The starting design is a 64-residue minibinder that lays its first and third helices against a SnoaL-like domain-containing protein from Agromyces. Its C-terminal tail reaches in among the target's aromatic side chains.

Target: MAIESNALHEFFGRYGAALENFDARTSAALWGAPRAMLSDAFAGALGSDDEVEAALEQSYPLYRQLGLAGVEFDVLEEVPITEHITRARIRWHFLDADGERMSRSDYEYYVQRGDDGELTVRFALGIDDAEQLAALMHRKGLDVPS

Starting binder: MTKEEFQEILIERLQNLARLAKKFGKPKETIEYYEDLAKYVRDNPDLTGQELFEIYVDNVPDIR

This is the structural model for those sequences.
């Protein structure tokens, strides 16, 4: 039986909550090992849980400076690949302190269900994160192409 | 955000990438690359926002 849609939505609910709280430890724990990421700018295995946690922590100052205060999401696609692996296309919505969306970022995730029924991300593709960040920074006054 | 604010964020981020590369046993070339890039950004206050953003995207992997 494939991963149920409500389980996938609950998983990304936990994922989004960790992002909005700048909770690098919880975020890293939502990834299983081994893990990897791909985007137009990057390809590579992600390291240990400690390495992933440290890397996430280093990203937070920029997002705090840009005013990130909330995270919501849409599940745009759910594609069962095998019984225990689903590819999910997620649109993250990044909200300011007033609850207004200041940017978005689309990702694809390969989510695996373990023997204990727990879900983890094993592989992620960044779709438009750099483009959307550039647009946000332009709206915030930085002279970058949008 | 001003260019100057982003420039300081980028410098700190590159310095931290070097520190983490050292902490996690990455090759010396990787550590020196990030150290040299951080110094380059610091030593060139006339870099534009576009140039700073290109350095960020090319060198700073962000995970969501």
């Amino acid at each position: 039986m494939a991963i149920e849609s409500n389980a996938l939505h609950e998983f990304f609910g936990r994922y989004g909550a960790a992002l909005e709280n700048f909770d690098a430890r919880t975020s890293a724990a939502l990834w299983g090992a081994p893990r990897a990421m791909l985007s137009d700018a990057f390809a590579g295995a992600l390291g240990s849980d400690d390495e992933v946690e440290a890397a996430l922590e280093q990203s937070y100052p920029l997002y705090r400076q840009l005013g990130l205060a909330g995270v919501e999401f849409d599940v745009l696609e759910e594609v069962p690949i095998t019984e225990h692996i689903t590819r999910a296309r997620i649109r993250w919505h990044f909200l300011d302190a007033d609850g207004e969306r200041m940017s978005r970022s689309d990702y694809e995730y390969y989510v695996q269900r373990g023997d204990d029924g727990e879900l983890t991300v094993r592989f992620a593709l960044g779709i438009d994160d750099a483009e959307q960040l550039a647009a946000l920074m332009h709206r915030k006054g930085l002279d970058v192409p949008s | 955000m001003t260019k100057e604010e982003f420039q300081e964020i980028l410098i700190e981020r590159l310095q931290n990438l070097a520190r983490l590369a050292k902490k996690f046993g990455k090759p010396k070339e990787t550590i020196e690359y990030y150290e040299d890039l951080a110094k380059y950004v610091r030593d060139n206050p006339d870099l534009t926002g576009q140039e700073l953003f290109e350095i960020y995207v090319d060198n700073v992997p962000d995970i969501r």

All structures here are modelled, and every effect on binding comes from calculation rather than experiment. Each variant is compared with the parent, the best design up to that point.

## F53W

If we introduce F53W in the binder's third helix, does predicted binding go down? No, it holds steady. F53 lies against the target's L133, A134, M137 and V144. Tryptophan keeps these neighbors and also reaches P145, so this hydrophobic patch seems to accept a larger ring without rewarding it. F53 stays.

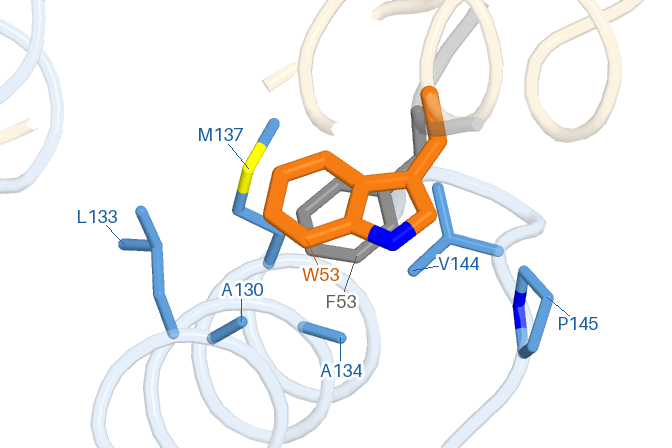
F53W beside target L133, A134, M137, V144 and P145, with the old side chain gray, the new one orange and target residues blue. Throughout, dashed lines are the polar contacts of just the one model drawn; only those that persist from model to model count as bonds in the text.

## F6I

Is F6I, in the first helix, positive, negative or null for predicted affinity? Strongly negative. F6 nestles among the target's L62, M137 and L142. Isoleucine loses L62, while binder K3 slips off target L142 and binder I9 off target Q65. The shorter, branched side chain probably cannot span the site as the ring does.

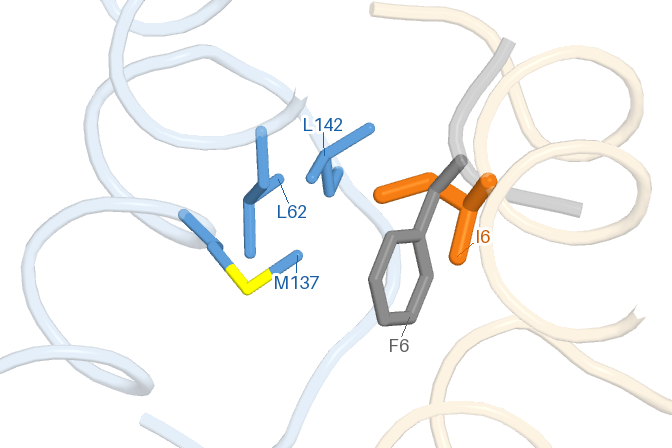
F6I with target L62, M137 and L142.

## M1Y

True or false: M1Y, at the binder's N-terminus, costs some predicted binding. True. Methionine touches the target's L62, Q65 and L66. Tyrosine keeps these, reaches M137 and adds hydrogen bonds to Q65 and the L142 backbone. However, binder K3, F6 and I9 lose their respective contacts with target L142, L62 and Q65, suggesting that the rigid ring crowds its neighbors.

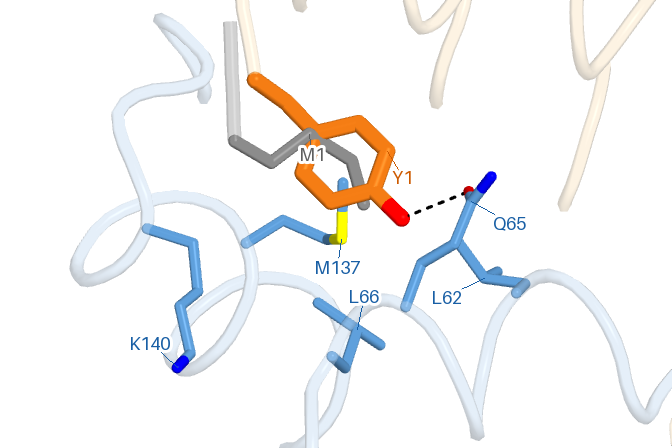
M1Y with target L62, Q65, L66, M137 and K140.

## V60F

What does V60F, in the binder's tail, do to predicted binding strength? It increases it. Valine has no lasting contact with the target, whereas phenylalanine reaches A55. The backbone of binder D62 also gains a hydrogen bond to target Y107, though D62 loses its bond to target Y63 and binder R13 loses some packing. The benefit may come from the new nonpolar contact or from a resettled tail. This variant becomes the parent.

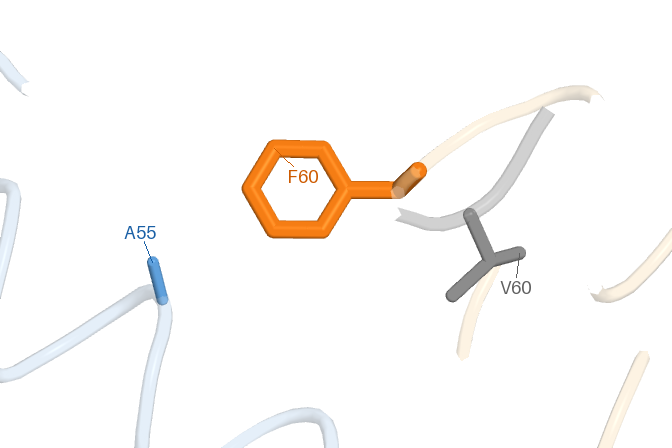
V60F with target A55.

## P61F

Is the P61F variant expected to bind more strongly or more weakly than the parent? More weakly. This tail proline rests on the target's F42. Phenylalanine adds L46 and A55, but binder F60 loses A55 in turn. The adjacent rings may compete for space, and the tail may miss proline's rigidity.

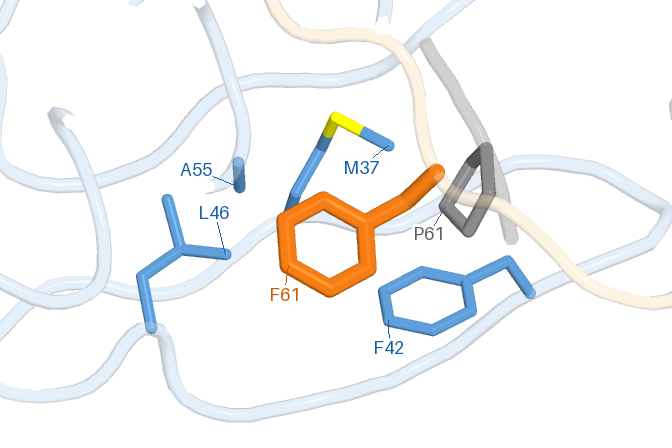
P61F with target M37, F42, L46 and A55.

## V57I

If we make V57I in the third helix, does modelled binding drop? No, it stays about level. Valine only grazes the target's A130 in the parent, and isoleucine meets it more fully. That small addition of nonpolar contact apparently matters little, and V57 is kept.

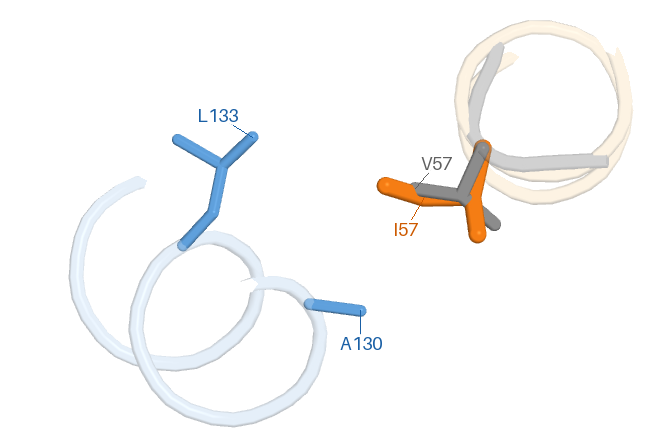
V57I with target A130 and L133.

## L17A

How does L17A, in the first helix, rate for predicted affinity: positive, negative or null? Positive. Leucine just brushes the target's Q58, and alanine makes no persistent contact. Elsewhere, binder E5 gains a hydrogen bond to target Q65 and binder R13 regains its packing against target Q58 and S59, while binder F60 leaves target A55. Removing bulk may let the helix settle better. L17A joins V60F in the parent.

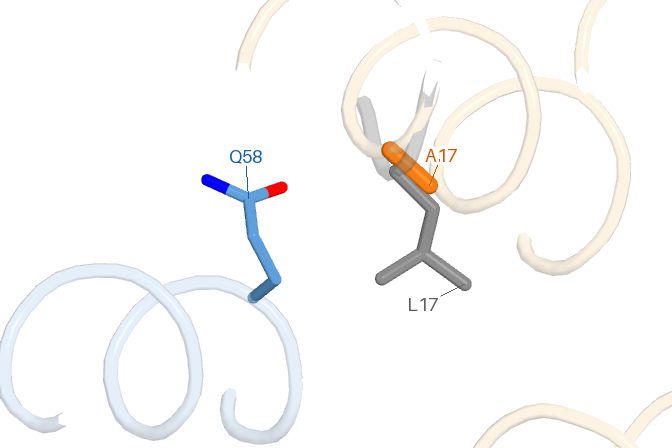
L17A with target Q58.

## F24N

True or false: F24N, near the end of the first helix, is predicted to weaken binding. True. The phenylalanine ring covers the target's D50, E51 and A54, whereas asparagine touches only E51. Even beside acidic residues, a broad nonpolar face seems to serve better than a small polar group.

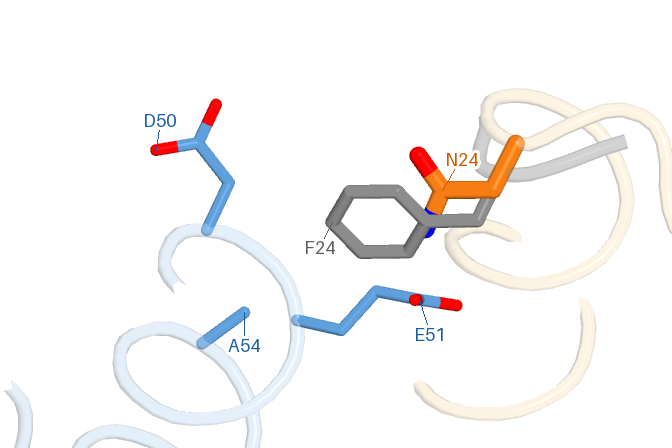
F24N with target D50, E51 and A54.

## F6Y

What is the impact of F6Y on computed binding strength? It decreases. Tyrosine meets the same target residues as phenylalanine, L62, M137 and L142, so the contacts do not explain the loss. One possibility is that the added hydroxyl sits poorly in these greasy surroundings.

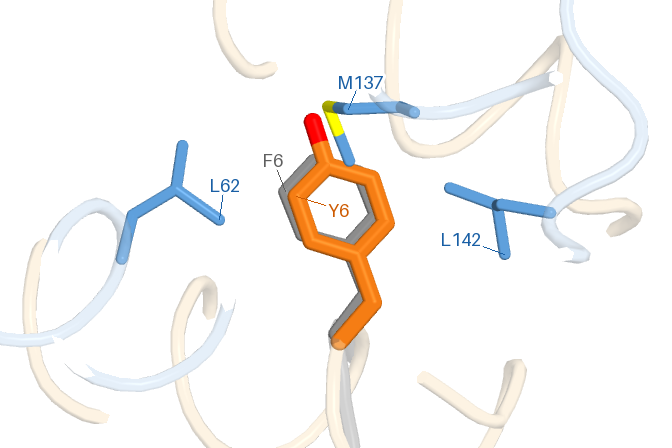
F6Y with target L62, M137 and L142.

## I63V

Is the I63V variant a stronger or weaker predicted binder than the parent? Neither, it is about on par. In the tail, isoleucine touches the target's W31, L46 and L56. Valine keeps W31 and trades the leucines for M37, so either branched hydrophobe appears adequate. The parent keeps I63.

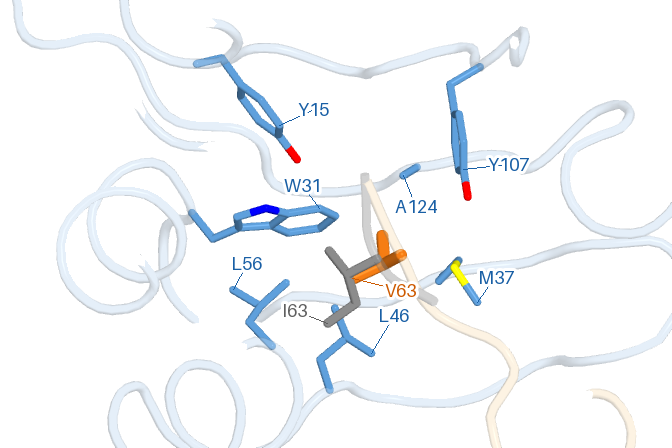
I63V with target W31, M37, L46, L56 and nearby residues.

## R13K and D62Q

If we combine R13K in the first helix with D62Q in the tail, does predicted binding fall? No, it is about unchanged. Lysine preserves arginine's hydrogen bond to the backbone of target Q58, but not its packing against Q58 and S59. Glutamine keeps the backbone bond to target Y107 and gives up aspartate's contacts with target Y63. The pair is tolerated, though offsetting effects cannot be excluded, and it is not carried forward.

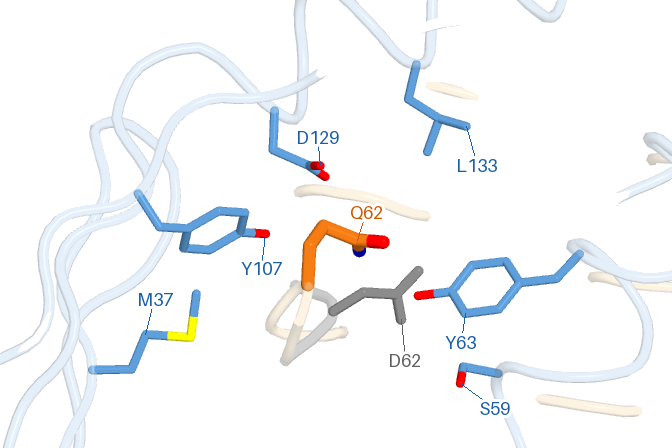
D62Q with target Y63, Y107, D129 and nearby residues.

## T2S and Q50Y

Are T2S, near the N-terminus, and Q50Y, in the third helix, together positive, negative or null for computed affinity? Null, most likely. Serine, like threonine, only skims the target's L142. Tyrosine, like glutamine, touches target P145 and forms a backbone-to-backbone hydrogen bond with D143, which needs no particular side chain. Binder F53 also reaches P145, to no evident benefit. Neither substitution is kept.

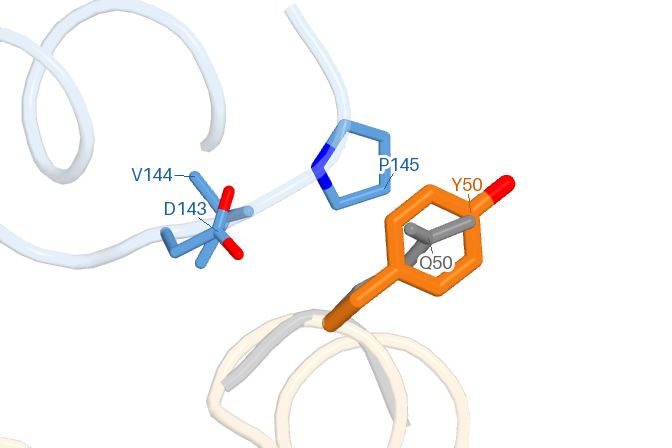
Q50Y with target D143, V144 and P145.

## Y56F

True or false: Y56F, in the third helix, loses some modelled binding. True. Both rings lean on the target's L62, so the contacts leave this result unexplained. The hydroxyl may help position the ring or support the binder's own fold.

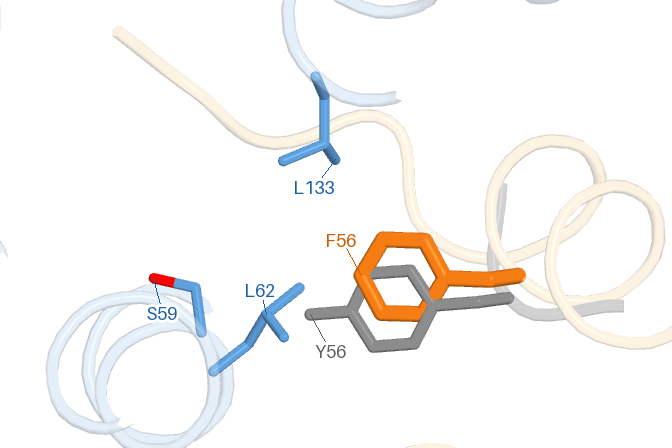
Y56F with target S59, L62 and L133.

## T2Y and F6W

How do T2Y and F6W together affect predicted binding strength? They lower it. Tyrosine loses threonine's faint contact with target L142. Tryptophan keeps the target's L62, M137 and L142, but binder M1 comes off target L62 and binder P61 off target M37. Crowding by the larger ring at position 6 is plausible, although T2Y could also be responsible.

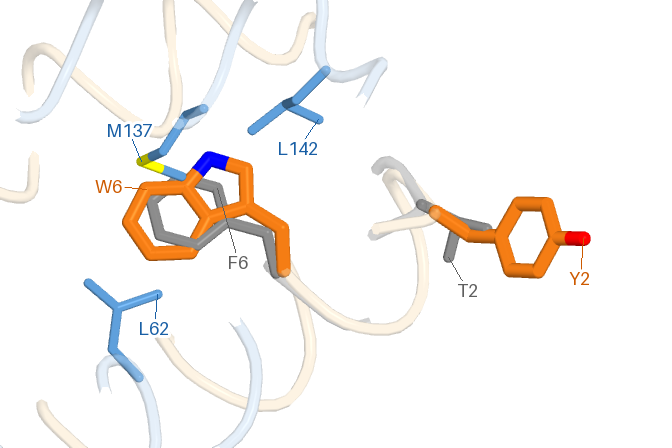
F6W and T2Y with target L62, M137 and L142.

## K26Y and R64L

Is a variant with K26Y, in the loop after the first helix, and R64L, at the C-terminus, expected to be stronger or weaker than the parent? Stronger. Tyrosine replaces lysine's salt bridge to target E51 with a hydrogen bond and packing.

Leucine gives up arginine's salt bridge to target D129 and its hydrogen bonds to Y15, Y63 and Y109. It keeps touching target Y63, F94 and Y107 and adds L19 and W92, while the backbone of binder I63 now bonds to target Y15. This largely aromatic pocket may prefer a hydrophobe to a buried charge, but neither substitution is tested alone. Both pass into the parent.

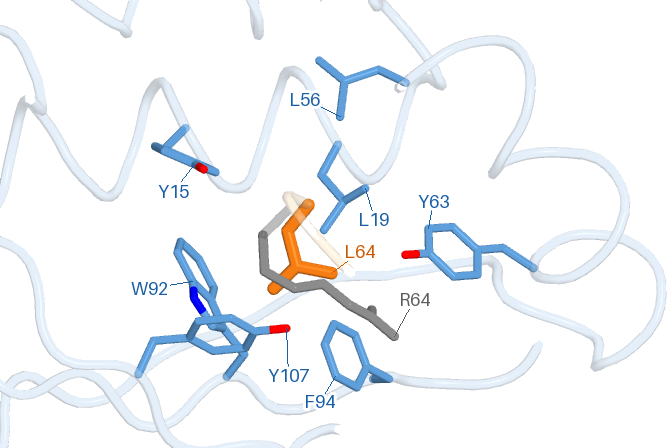
R64L with target L19, Y63, W92, F94, Y107 and nearby residues.

## R13Q

If we introduce R13Q, does predicted binding go down? Yes, sharply. In the parent, arginine hydrogen-bonds to the backbone of target A55 and Q58 and lies along Q58 and S59. Glutamine merely touches Q58. Binder N16 also loses packing on target Q58, and the tail loses contacts with target Y15 and Y63. A long, positive side chain seems to be needed to engage the backbone carbonyls, which fits the earlier tolerance of lysine.

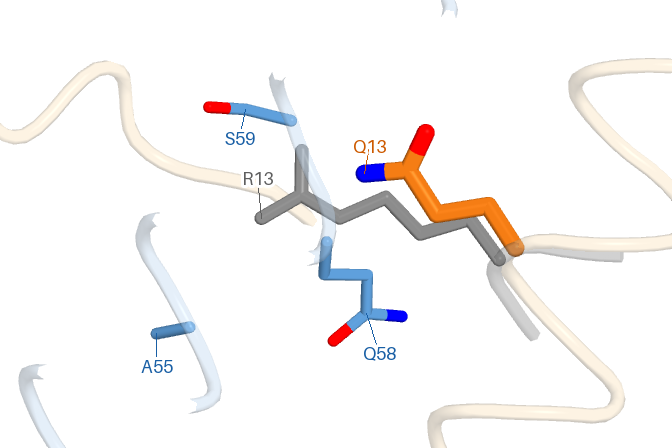
R13Q with target A55, Q58 and S59.

## R13E and P61A

Is R13E with P61A positive, negative or null for modelled affinity? Strongly negative. Glutamate forms hydrogen bonds with target Q58 and touches the target's own P61, but it cannot donate to backbone carbonyls as arginine does. In the tail, alanine retains proline's contact with target F42, while nearby hydrogen bonds rearrange. Given R13Q, losing arginine is the likelier cause, though P61A may contribute.

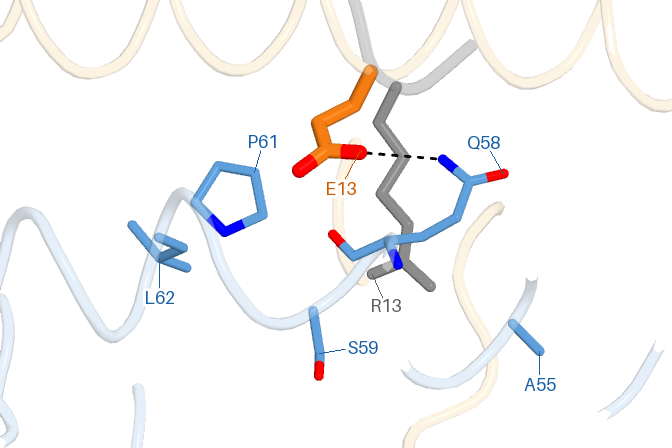
R13E with target A55, Q58, S59, P61 and L62.

## What the target wants

The best design carries L17A, K26Y, V60F and R64L. It is predicted to bind far better than the starting design, and its modelled interface is a confident one.

Final binder: MTKEEFQEILIERLQNAARLAKKFGYPKETIEYYEDLAKYVRDNPDLTGQELFEIYVDNFPDIL

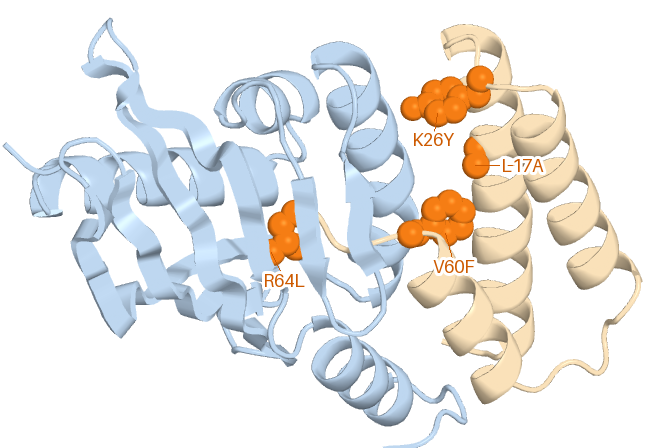
The final complex, with the target pale blue, the binder pale orange and side chains that differ from the start as orange spheres.

Along the binder's first helix, the predictions favor phenylalanine at 6 against target L62, M137 and L142, and a long, positive side chain at 13, such as arginine, facing the backbone of target A55 and Q58. They also favor a small residue at 17 and a broad ring at 24. In the third helix, position 53 accepts either phenylalanine or tryptophan, while 56 does better with tyrosine than phenylalanine.

In the tail, they favor phenylalanine at 60, although it has no steady target contact in the final model, followed by proline at 61 and a branched hydrophobe at 63. Leucine at 64, in the target's aromatic pocket, is favored together with tyrosine at 26, beside target E51.

The predictions argue most strongly against isoleucine at 6 and glutamine or glutamate at 13, the last tested only alongside P61A. They also disfavor rings larger than phenylalanine at 6, asparagine at 24, and bulky rings at 1 or 61, where new contacts come at the expense of neighboring ones.